# Reading a Binder Interface on TusD, Edit by Edit

An arginine stands out on the surface of this target, a positive charge set in a strand among mostly greasy neighbours. The target is the sulfurtransferase complex subunit TusD from *Buchnera aphidicola*, and the binder is a 63-residue miniprotein.

Target sequence: MKFTIIVSSGIEKQGLISAYLFSYHLLKLKHKLIGVFFYSEGVLNSNSMILKKEKKLDVICKWEFLSNKFHFPLHICSNAGLRKGILSNVDAGILGFQEGNLRNSFQYSGLSEWFALVSKCDRMIHF

Starting binder sequence: GKLYEDEDAIVLVVKDEEFGPVVIIVQFEDGTISTNLTDYDEEPKSVTVYKDENGKPRVRINQ

Folding the sequences together gives this model.
């Protein structure tokens, strides 16, 4: 079965952990993950400057490992990202910063990428 | 681990290497999606997905 995961849960929320565990174990059960799309408060998880004290709860690094291993994209809604201070290196440069704070494995995405995920999956789960 | 799937719910029952036994319940109701994660000391034996008297999807975890 093919899944798309939408994450709107912010940092340190149970929804983030639930989304990761659901995704990880779906892949272990040989299901397919078309992609993960971070939206609303979920975009904050792509901030490269967040310090996680407890490794068990630092699931973003684990998502990046899964994304690379199983070849699915990690999308961040570009408009929500910009509104909440998640900047690519390009946007950071325009605003006069030395570098952005968007984690390298995440990509800014819009409606076209979202529609592609919706059209390819059998189930869409929102956390 | 197991994935239970119904038109109204998806239930994942697994033993995670770091979190131990967990159940993740995803419920679909009138265009709304709700999710719940519960930790267990031991992996549940089975899961029953049913509708209550009001037609709402429910999940029973059988230990």
């Amino acid at each position: 079965m093919k899944f798309t995961i939408i994450v709107s849960s912010g940092i340190e929320k149970q929804g983030l952990i639930s989304a990761y565990l659901f995704s990880y174990h779906l892949l272990k059960l040989k299901h397919k993950l078309i992609g993960v799309f971070f939206y609303s408060e979920g975009v904050l998880n792509s901030n490269s400057m967040i310090l996680k004290k407890e490794k068990k709860l630092d699931v973003i690094c684990k998502w990046e490992f899964l994304s690379n291993k199983f070849h699915f994209p990690l999308h961040i809604c570009s408009n929500a990202g910009l509104r909440k201070g998640i900047l690519s290196n390009v946007d950071a440069g325009i605003l006069g910063f030395q570098e952005g704070n968007l984690r390298n494995s995440f990509q800014y995405s819009g409606l076209s990428e979202w529609f592609a995920l919706v059209s390819k999956c059998d189930r869409m789960i929102h956390f | 681990g197991k994935l239970y799937e119904d038109e109204d719910a998806i239930v994942l029952v697994v033993k995670d290497e770091e979190f131990g036994p967990v159940v993740i319940i995803v419920q679909f109701e009138d265009g709304t999606i709700s999710t719940n994660l519960t930790d267990y000391d031991e992996e549940p034996k089975s899961v029953t997905v049913y509708k209550d008297e009001n037609g709402k999807p429910r999940v029973r975890i059988n230990q």

## The site and the starting design

That arginine is the target's R123. Beside it in the same strand run M124, I125, H126 and F127. Nearby helices add a greasy surface (I17, L21, F22, L26, L29), the aromatic rings of Y24 and H25, and the lysines K28, K56 and K62. A binder here has to offer both oily side chains and well-placed acids.

The starting design met the site with four strands and the loops between them. In strand 1, L3 rested against the target's L26 and H31, while E5 formed a salt bridge with R123. I10, L12, V22, I24, V26 and F28 lay in strands 2 and 3, D16 to F19 in the loop joining them, and T35 and L37 in strand 4.

Nothing here was measured in a laboratory: the structures are computed, and each effect was called from a structure prediction model's own confidence in the interface. Each candidate below changed the working design, meaning the best one so far. It is worth guessing each result before reading on.

## The binder's first residue

The first candidate carried G1H. G1 opens strand 1 and made only slight contact with the target's L29. The candidate was a much poorer predicted binder, so the working design stayed as it was. The new histidine had no reliably modelled position. Glycine has no side chain, so a possible reason is that there was little room or use for a bulky polar one beside a leucine.

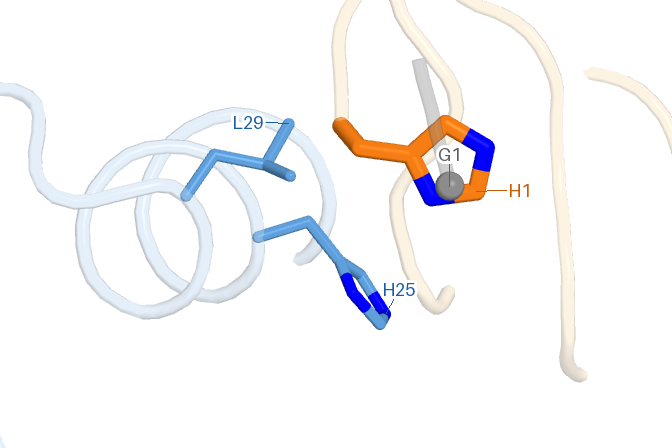
G1H laid onto the earlier design's pose, near the target's H25 and L29, with the old side chain in gray, the new one in orange and the target's residues in blue. The close-ups each come from a single predicted structure, whose polar contacts are dashed; the text goes by what most predictions agree on, which may be fewer bonds.

## The loop by K56 and K62

The next candidate combined F19Y/F28Q. F19, in the loop, was buried against the target's I17, L21 and K56; F28, in strand 3, covered R123 and I125. The pair was predicted to weaken binding, and neither edit was kept. Y19 still met I17 and L21 and gained a side-chain hydrogen bond to the backbone of K56, but Q28 held no lasting contact. Losing a large aromatic surface at 28 probably hurt, though the two edits were not tested apart.

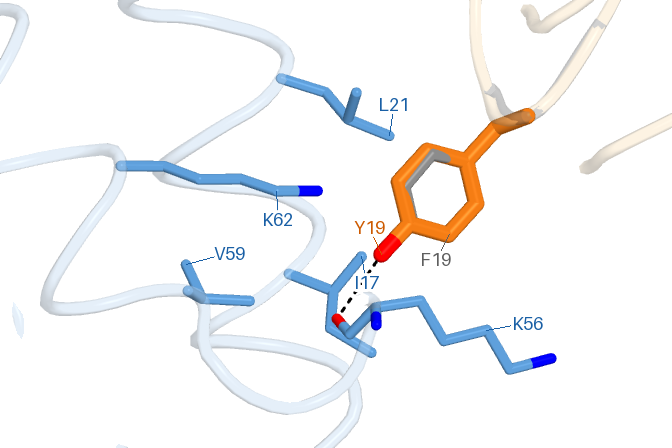
F19Y beside the target's I17, L21, K56, V59 and K62.

E5D/E18D shortened two acids. E5 touched the target's M1 and paired with R123; E18 paired with K62 and made a backbone hydrogen bond to K56. This candidate came out behind in the prediction, and the working design was unchanged. Neither aspartate could be placed with confidence. Both edits kept the charge and lost length, so a shorter reach towards R123 may have mattered, but the pair cannot show which edit was responsible.

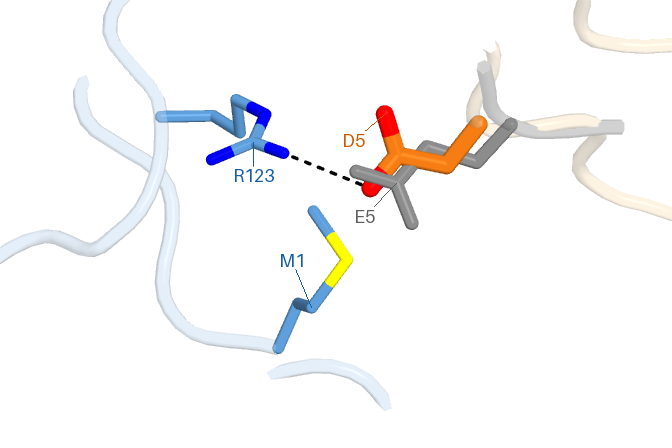
E5D beside the target's M1 and R123.

## Along the first strand

G1Q returned to the start of strand 1, where glycine made its slight contact with the target's L29. It ranked much lower, and G1 was retained. The glutamine's position was not reliably modelled. Like histidine, it is larger than glycine and polar, which fits the idea that this spot has little use for such a side chain.

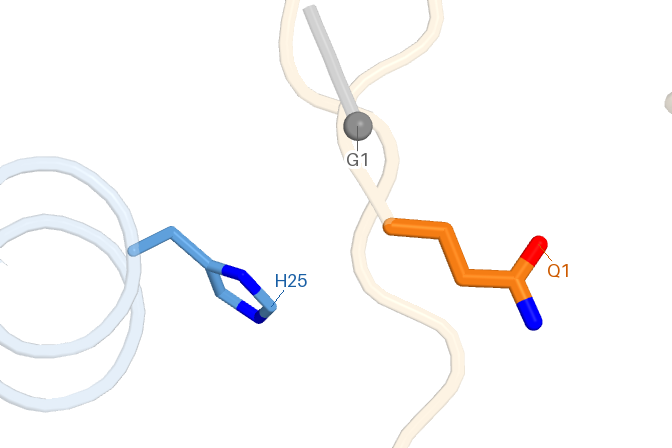
G1Q near the target's H25.

K2R/E18I/I33L touched three regions at once. K2 lay loosely near the target's L29, E18 held K62 and K56 as before, and I33 in strand 4 only grazed M124 and H126. The combination was expected to reduce affinity sharply, and it was dropped. None of the new side chains had a dependable pose. The isoleucine removed a negative charge that had faced lysines, a plausible cost, but the other two edits may share the blame.

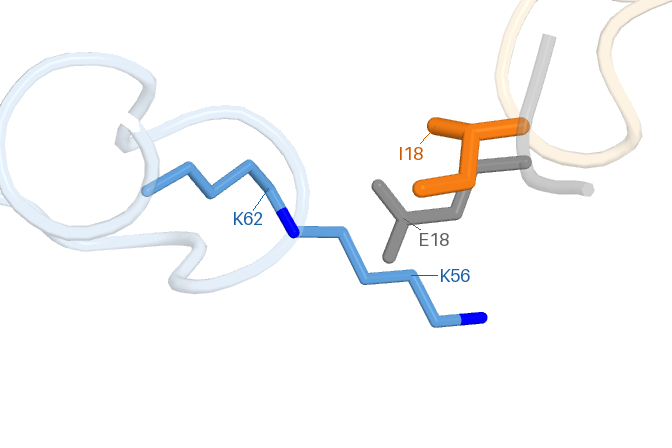
E18I beside the target's K56 and K62.

E7N was tested alone. E7 sits in the loop after strand 1, where it made weak contact with the target's R123. The edit made for a poorer predicted binder, and E7 stayed. The asparagine had no trustworthy placement. It is neutral, so the likeliest loss was a favourable negative charge near the arginine.

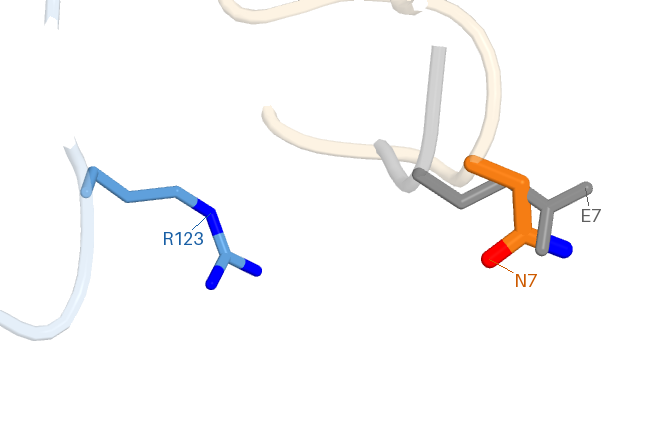
E7N beside the target's R123.

L3I was also a single edit. L3 lay against the target's L26 and H31 from strand 1. Predicted binding weakened, and the leucine was kept. No contacts could be read with confidence for I3. Leucine and isoleucine are equally greasy and the same size, so polarity cannot explain the result; the different branching may have fitted less well.

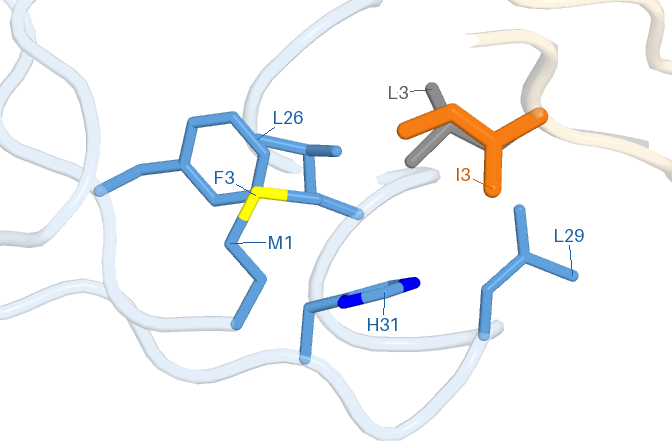
L3I among the target's M1, F3, L26, L29 and H31.

## The greasy face of strand 3

V26Q put a polar side chain in the middle of strand 3, where V26 had been pressed against the target's F22 and I125. The candidate ranked lower, and valine remained. Q26 could not be placed reliably. A polar amide between an aromatic ring and an isoleucine is a poor match, which probably accounts for the drop.

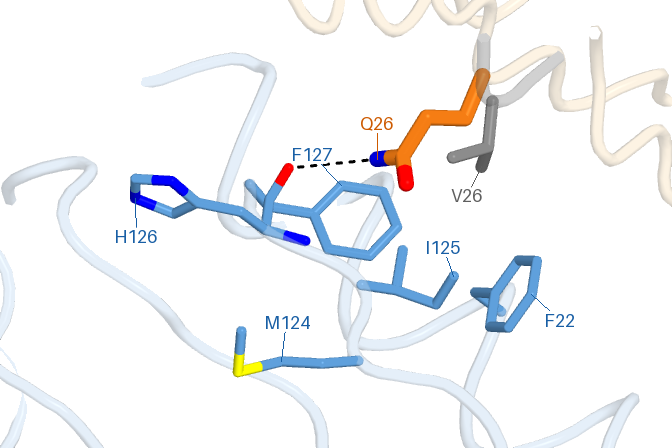
V26Q among the target's F22, M124, I125, H126 and F127.

## Strand 4 beside H126, and the lysine loop again

I33S/S34R changed two neighbours in strand 4. I33 had only brushed the target's M124 and H126, and S34 had no lasting contact. This candidate came out ahead in the prediction and became the working design. S33 made a side-chain hydrogen bond to the backbone of H126, while R34 still touched nothing steadily. Elsewhere, the backbone of E7 gained a hydrogen bond to R123 and I10 reached F3, although L3 lost L26 and L37 exchanged S18 for Q14. The small polar serine may have suited the exposed strand backbone, but the edits were never separated.

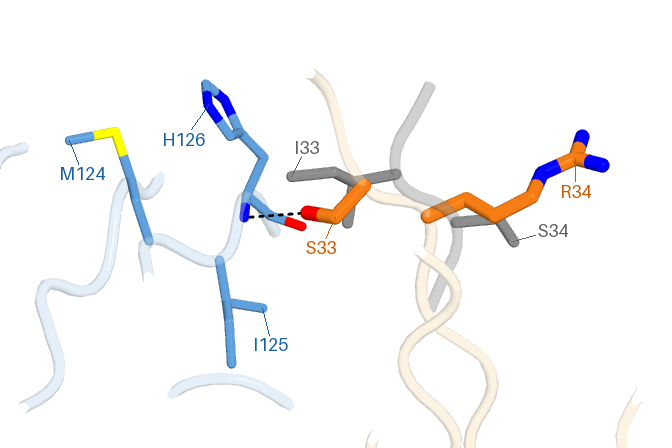
I33S/S34R beside the target's M124, I125 and H126.

V13Q/E18D/D39I came next. V13 in strand 2 and D39 in strand 4 had no steady partner on the target, while E18 paired with K62 and used its backbone to bond K56. The trio was predicted to strengthen binding, and all three edits were carried forward. D18 kept the salt bridge with K62 but gave up the backbone bond to K56; Q13 and I39 still met nothing. V22 also reached L21, and L37 regained S18. An acid of either length can evidently face K62 in the model, but the contacts do not show which edit brought the gain.

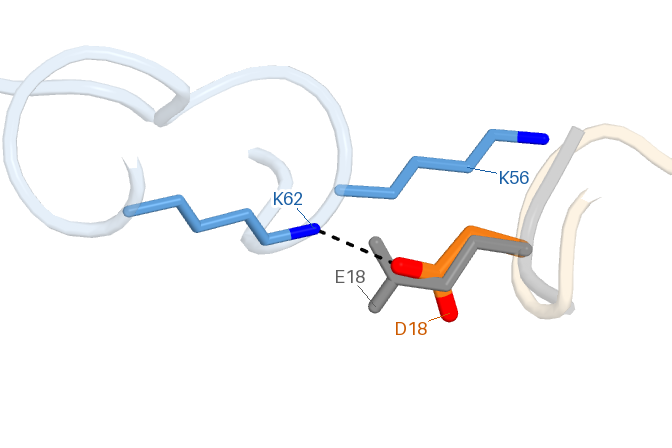
E18D beside the target's K56 and K62.

## Leucines against the helices

L3S tested strand 1 again. In the working design, L3 covered the target's L26 and H31. The serine version was a far poorer predicted binder, so L3 was kept. S3 made only a faint contact with L29, and the salt bridge between E5 and R123 disappeared, as did L37's contact with Q14; S33 picked up I125. A small polar residue cannot fill a leucine's place on a greasy patch, which is the probable cause.

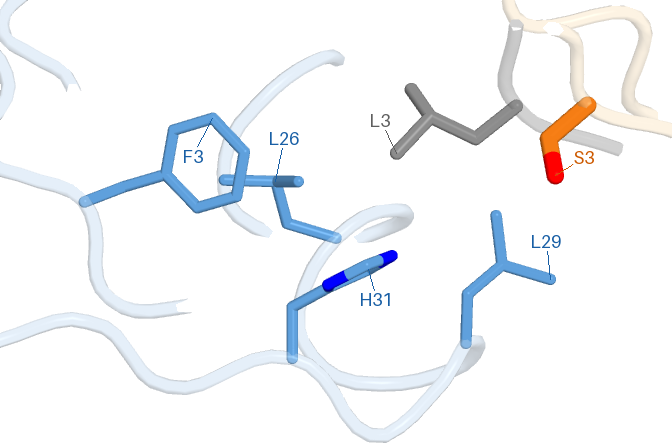
L3S among the target's F3, L26, L29 and H31.

L37N turned to strand 4, where L37 was nestled among the target's Q14, S18 and L21. It was expected to reduce affinity, and the edit was not kept. N37 stayed in touch with S18 and even formed a hydrogen bond to it, but lost Q14 and L21, while I24 gained S18. One new polar contact apparently did not repay the lost greasy surface.

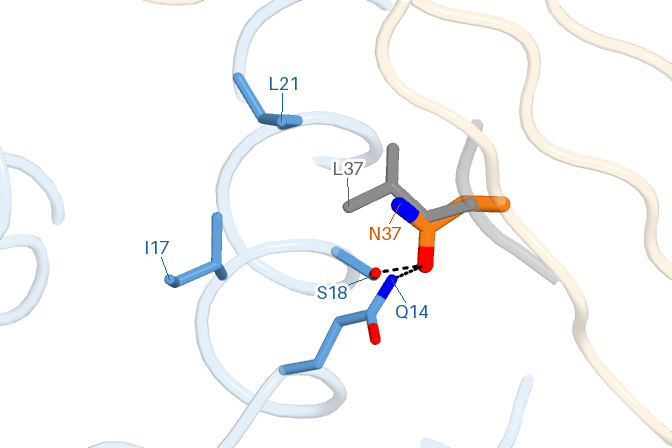
L37N among the target's Q14, I17, S18 and L21.

E7R/L12I paired a loop edit with one in strand 2. E7 now used its backbone to bond the target's R123, and L12 sat on F22. The pair fell well behind in the prediction, leaving the working design as it was. Yet R7 kept the backbone bond, I12 touched both F22 and L26, and L3 gained L29; only V22's contact with L21 was lost. Placing a second positive charge near R123 is a reasonable suspect, though L12I was not tested separately.

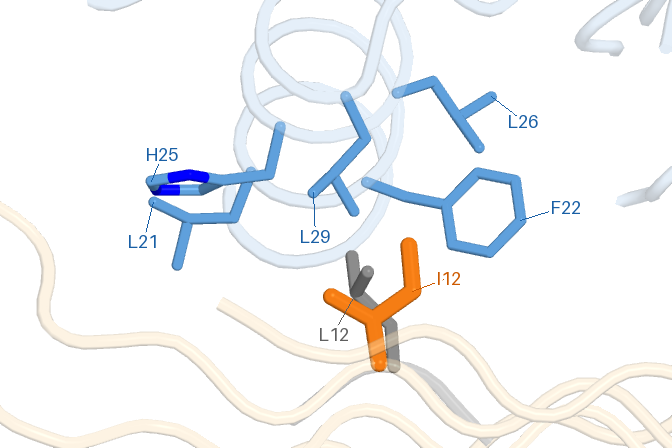
L12I among the target's L21, F22, H25, L26 and L29.

## Position 9 and the strands around it

A9I changed a strand 2 residue with no steady contact on the target. Alone, it was predicted to strengthen binding, and it joined the working design. I9 met no target residue either, and no other contact changed. The contacts therefore do not explain the gain.

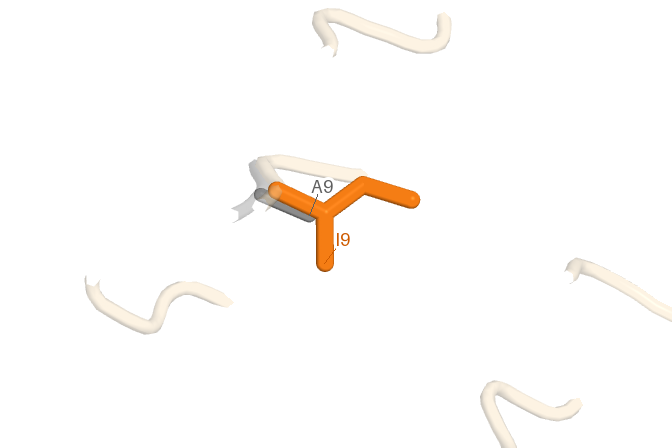
A9I in strand 2, with no target residue close enough to be drawn.

F28E/T35M worked on the surface facing the target's last strand. F28 covered R123 and I125, and T35 lay against F127. Predicted binding was greatly weakened, and both edits were set aside. E28 met R123 only faintly, despite the opposite charges, while M35 kept F127 and added S18. I10 reached I125 and V26 reached F127, but L3 lost L26 and S33 lost its bond to H126. The missing aromatic bulk at 28 is again a likely factor, not an isolated one.

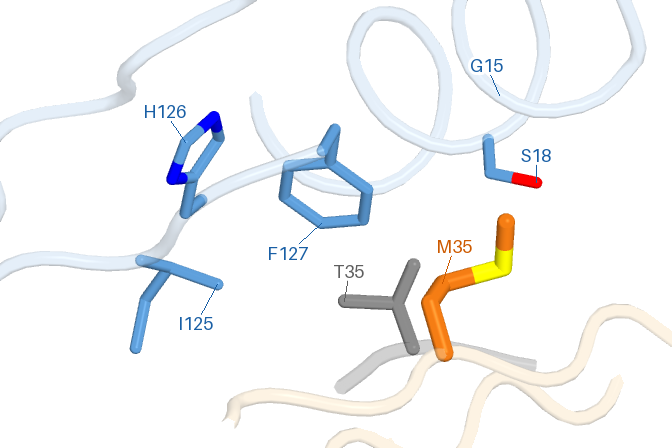
T35M among the target's G15, S18, I125, H126 and F127.

V22W enlarged a strand 3 side chain that touched the target's L21. It ranked far lower, and valine stayed. W22 met both L21 and H25, but I10 came away from R123, and D16 no longer rested against L21 or H25. The tryptophan's bulk probably crowded its neighbours, so its own extra contact was a poor guide to the whole.

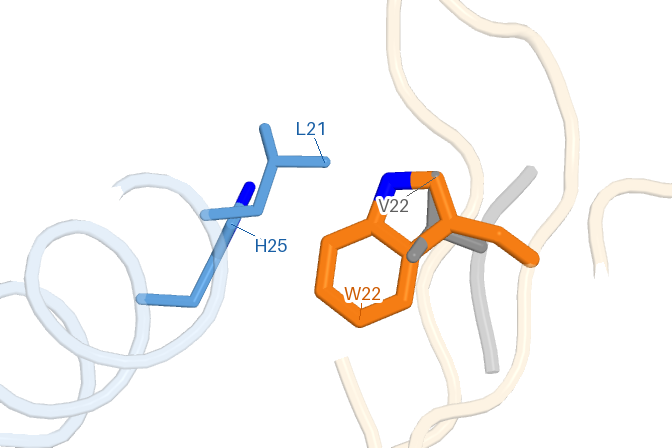
V22W beside the target's L21 and H25.

E5K/D6Y/V26I altered strands 1 and 3. E5 held R123 and touched M1, D6 made a backbone hydrogen bond to R123, and V26 covered F22 and I125. The candidate was a poorer predicted binder, and the working design stood. K5 brought a like charge close to R123, and Y6 had no steady contact. I26 kept both of valine's partners; L12 gained H25, while L3 lost L26. Repulsion at R123 is the natural suspect, but the three edits came together.

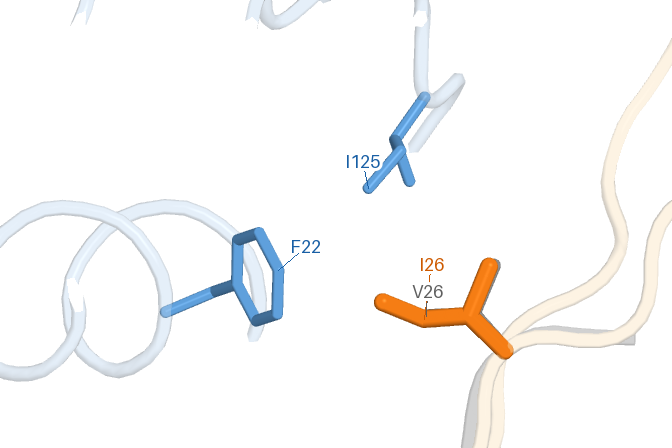
V26I beside the target's F22 and I125.

## The finished interface

The overall best was the design that took in A9I, on top of I33S/S34R and V13Q/E18D/D39I. It ranked far higher than the start in the prediction, with a confidently modelled interface.

Final binder sequence: GKLYEDEDIIVLQVKDEDFGPVVIIVQFEDGTSRTNLTIYDEEPKSVTVYKDENGKPRVRINQ

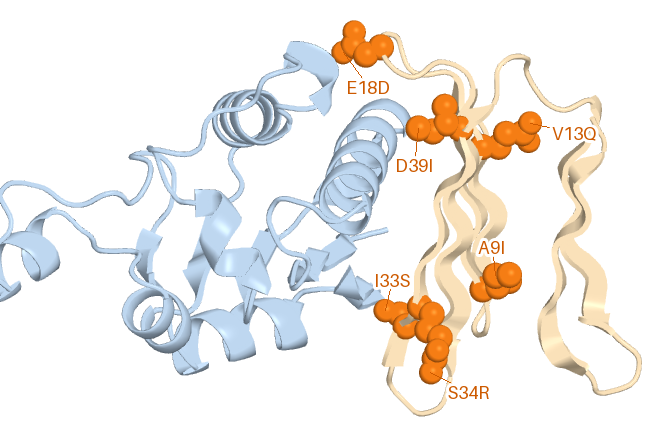
The whole final complex, with the target in pale blue, the binder in pale orange and the side chains that differ from the start as orange spheres.

## What this target wants from a binder

Around R123, the predictions favor negative charge on the binder. E5 supplies the salt bridge, and E7 did better than neutral asparagine. Lysine at 5 and arginine at 7 appeared only in losing combinations, so the warning against positive charge there is sensible but unproven. Near K62, an acid at 18 is favored: both glutamate and aspartate can make the salt bridge, though aspartate featured in one losing pair as well as a winning trio.

Against the helices, the predictions favor leucine at 3 and 37. Isoleucine and serine each lost at 3, and asparagine lost at 37, all as single edits. In strand 3, a greasy side chain suits 26, where glutamine did worse, and valine suits 22, where tryptophan did far worse. Phenylalanine looks valuable at 28, since both polar replacements lost, though each had a companion edit.

At the edges, glycine is favored at 1 over histidine or glutamine. Serine at 33 offers a bond to the backbone of H126, with its benefit still tied to S34R. Isoleucine at 9 helped by itself for reasons the contacts do not reveal.

The broader lesson is to match oily surface with oily side chains of the right size, set acids opposite the arginine and lysines, and judge a new contact by what the rest of the interface gives up for it. These are preferences of a model, and whether any of these designs truly binds remains unknown.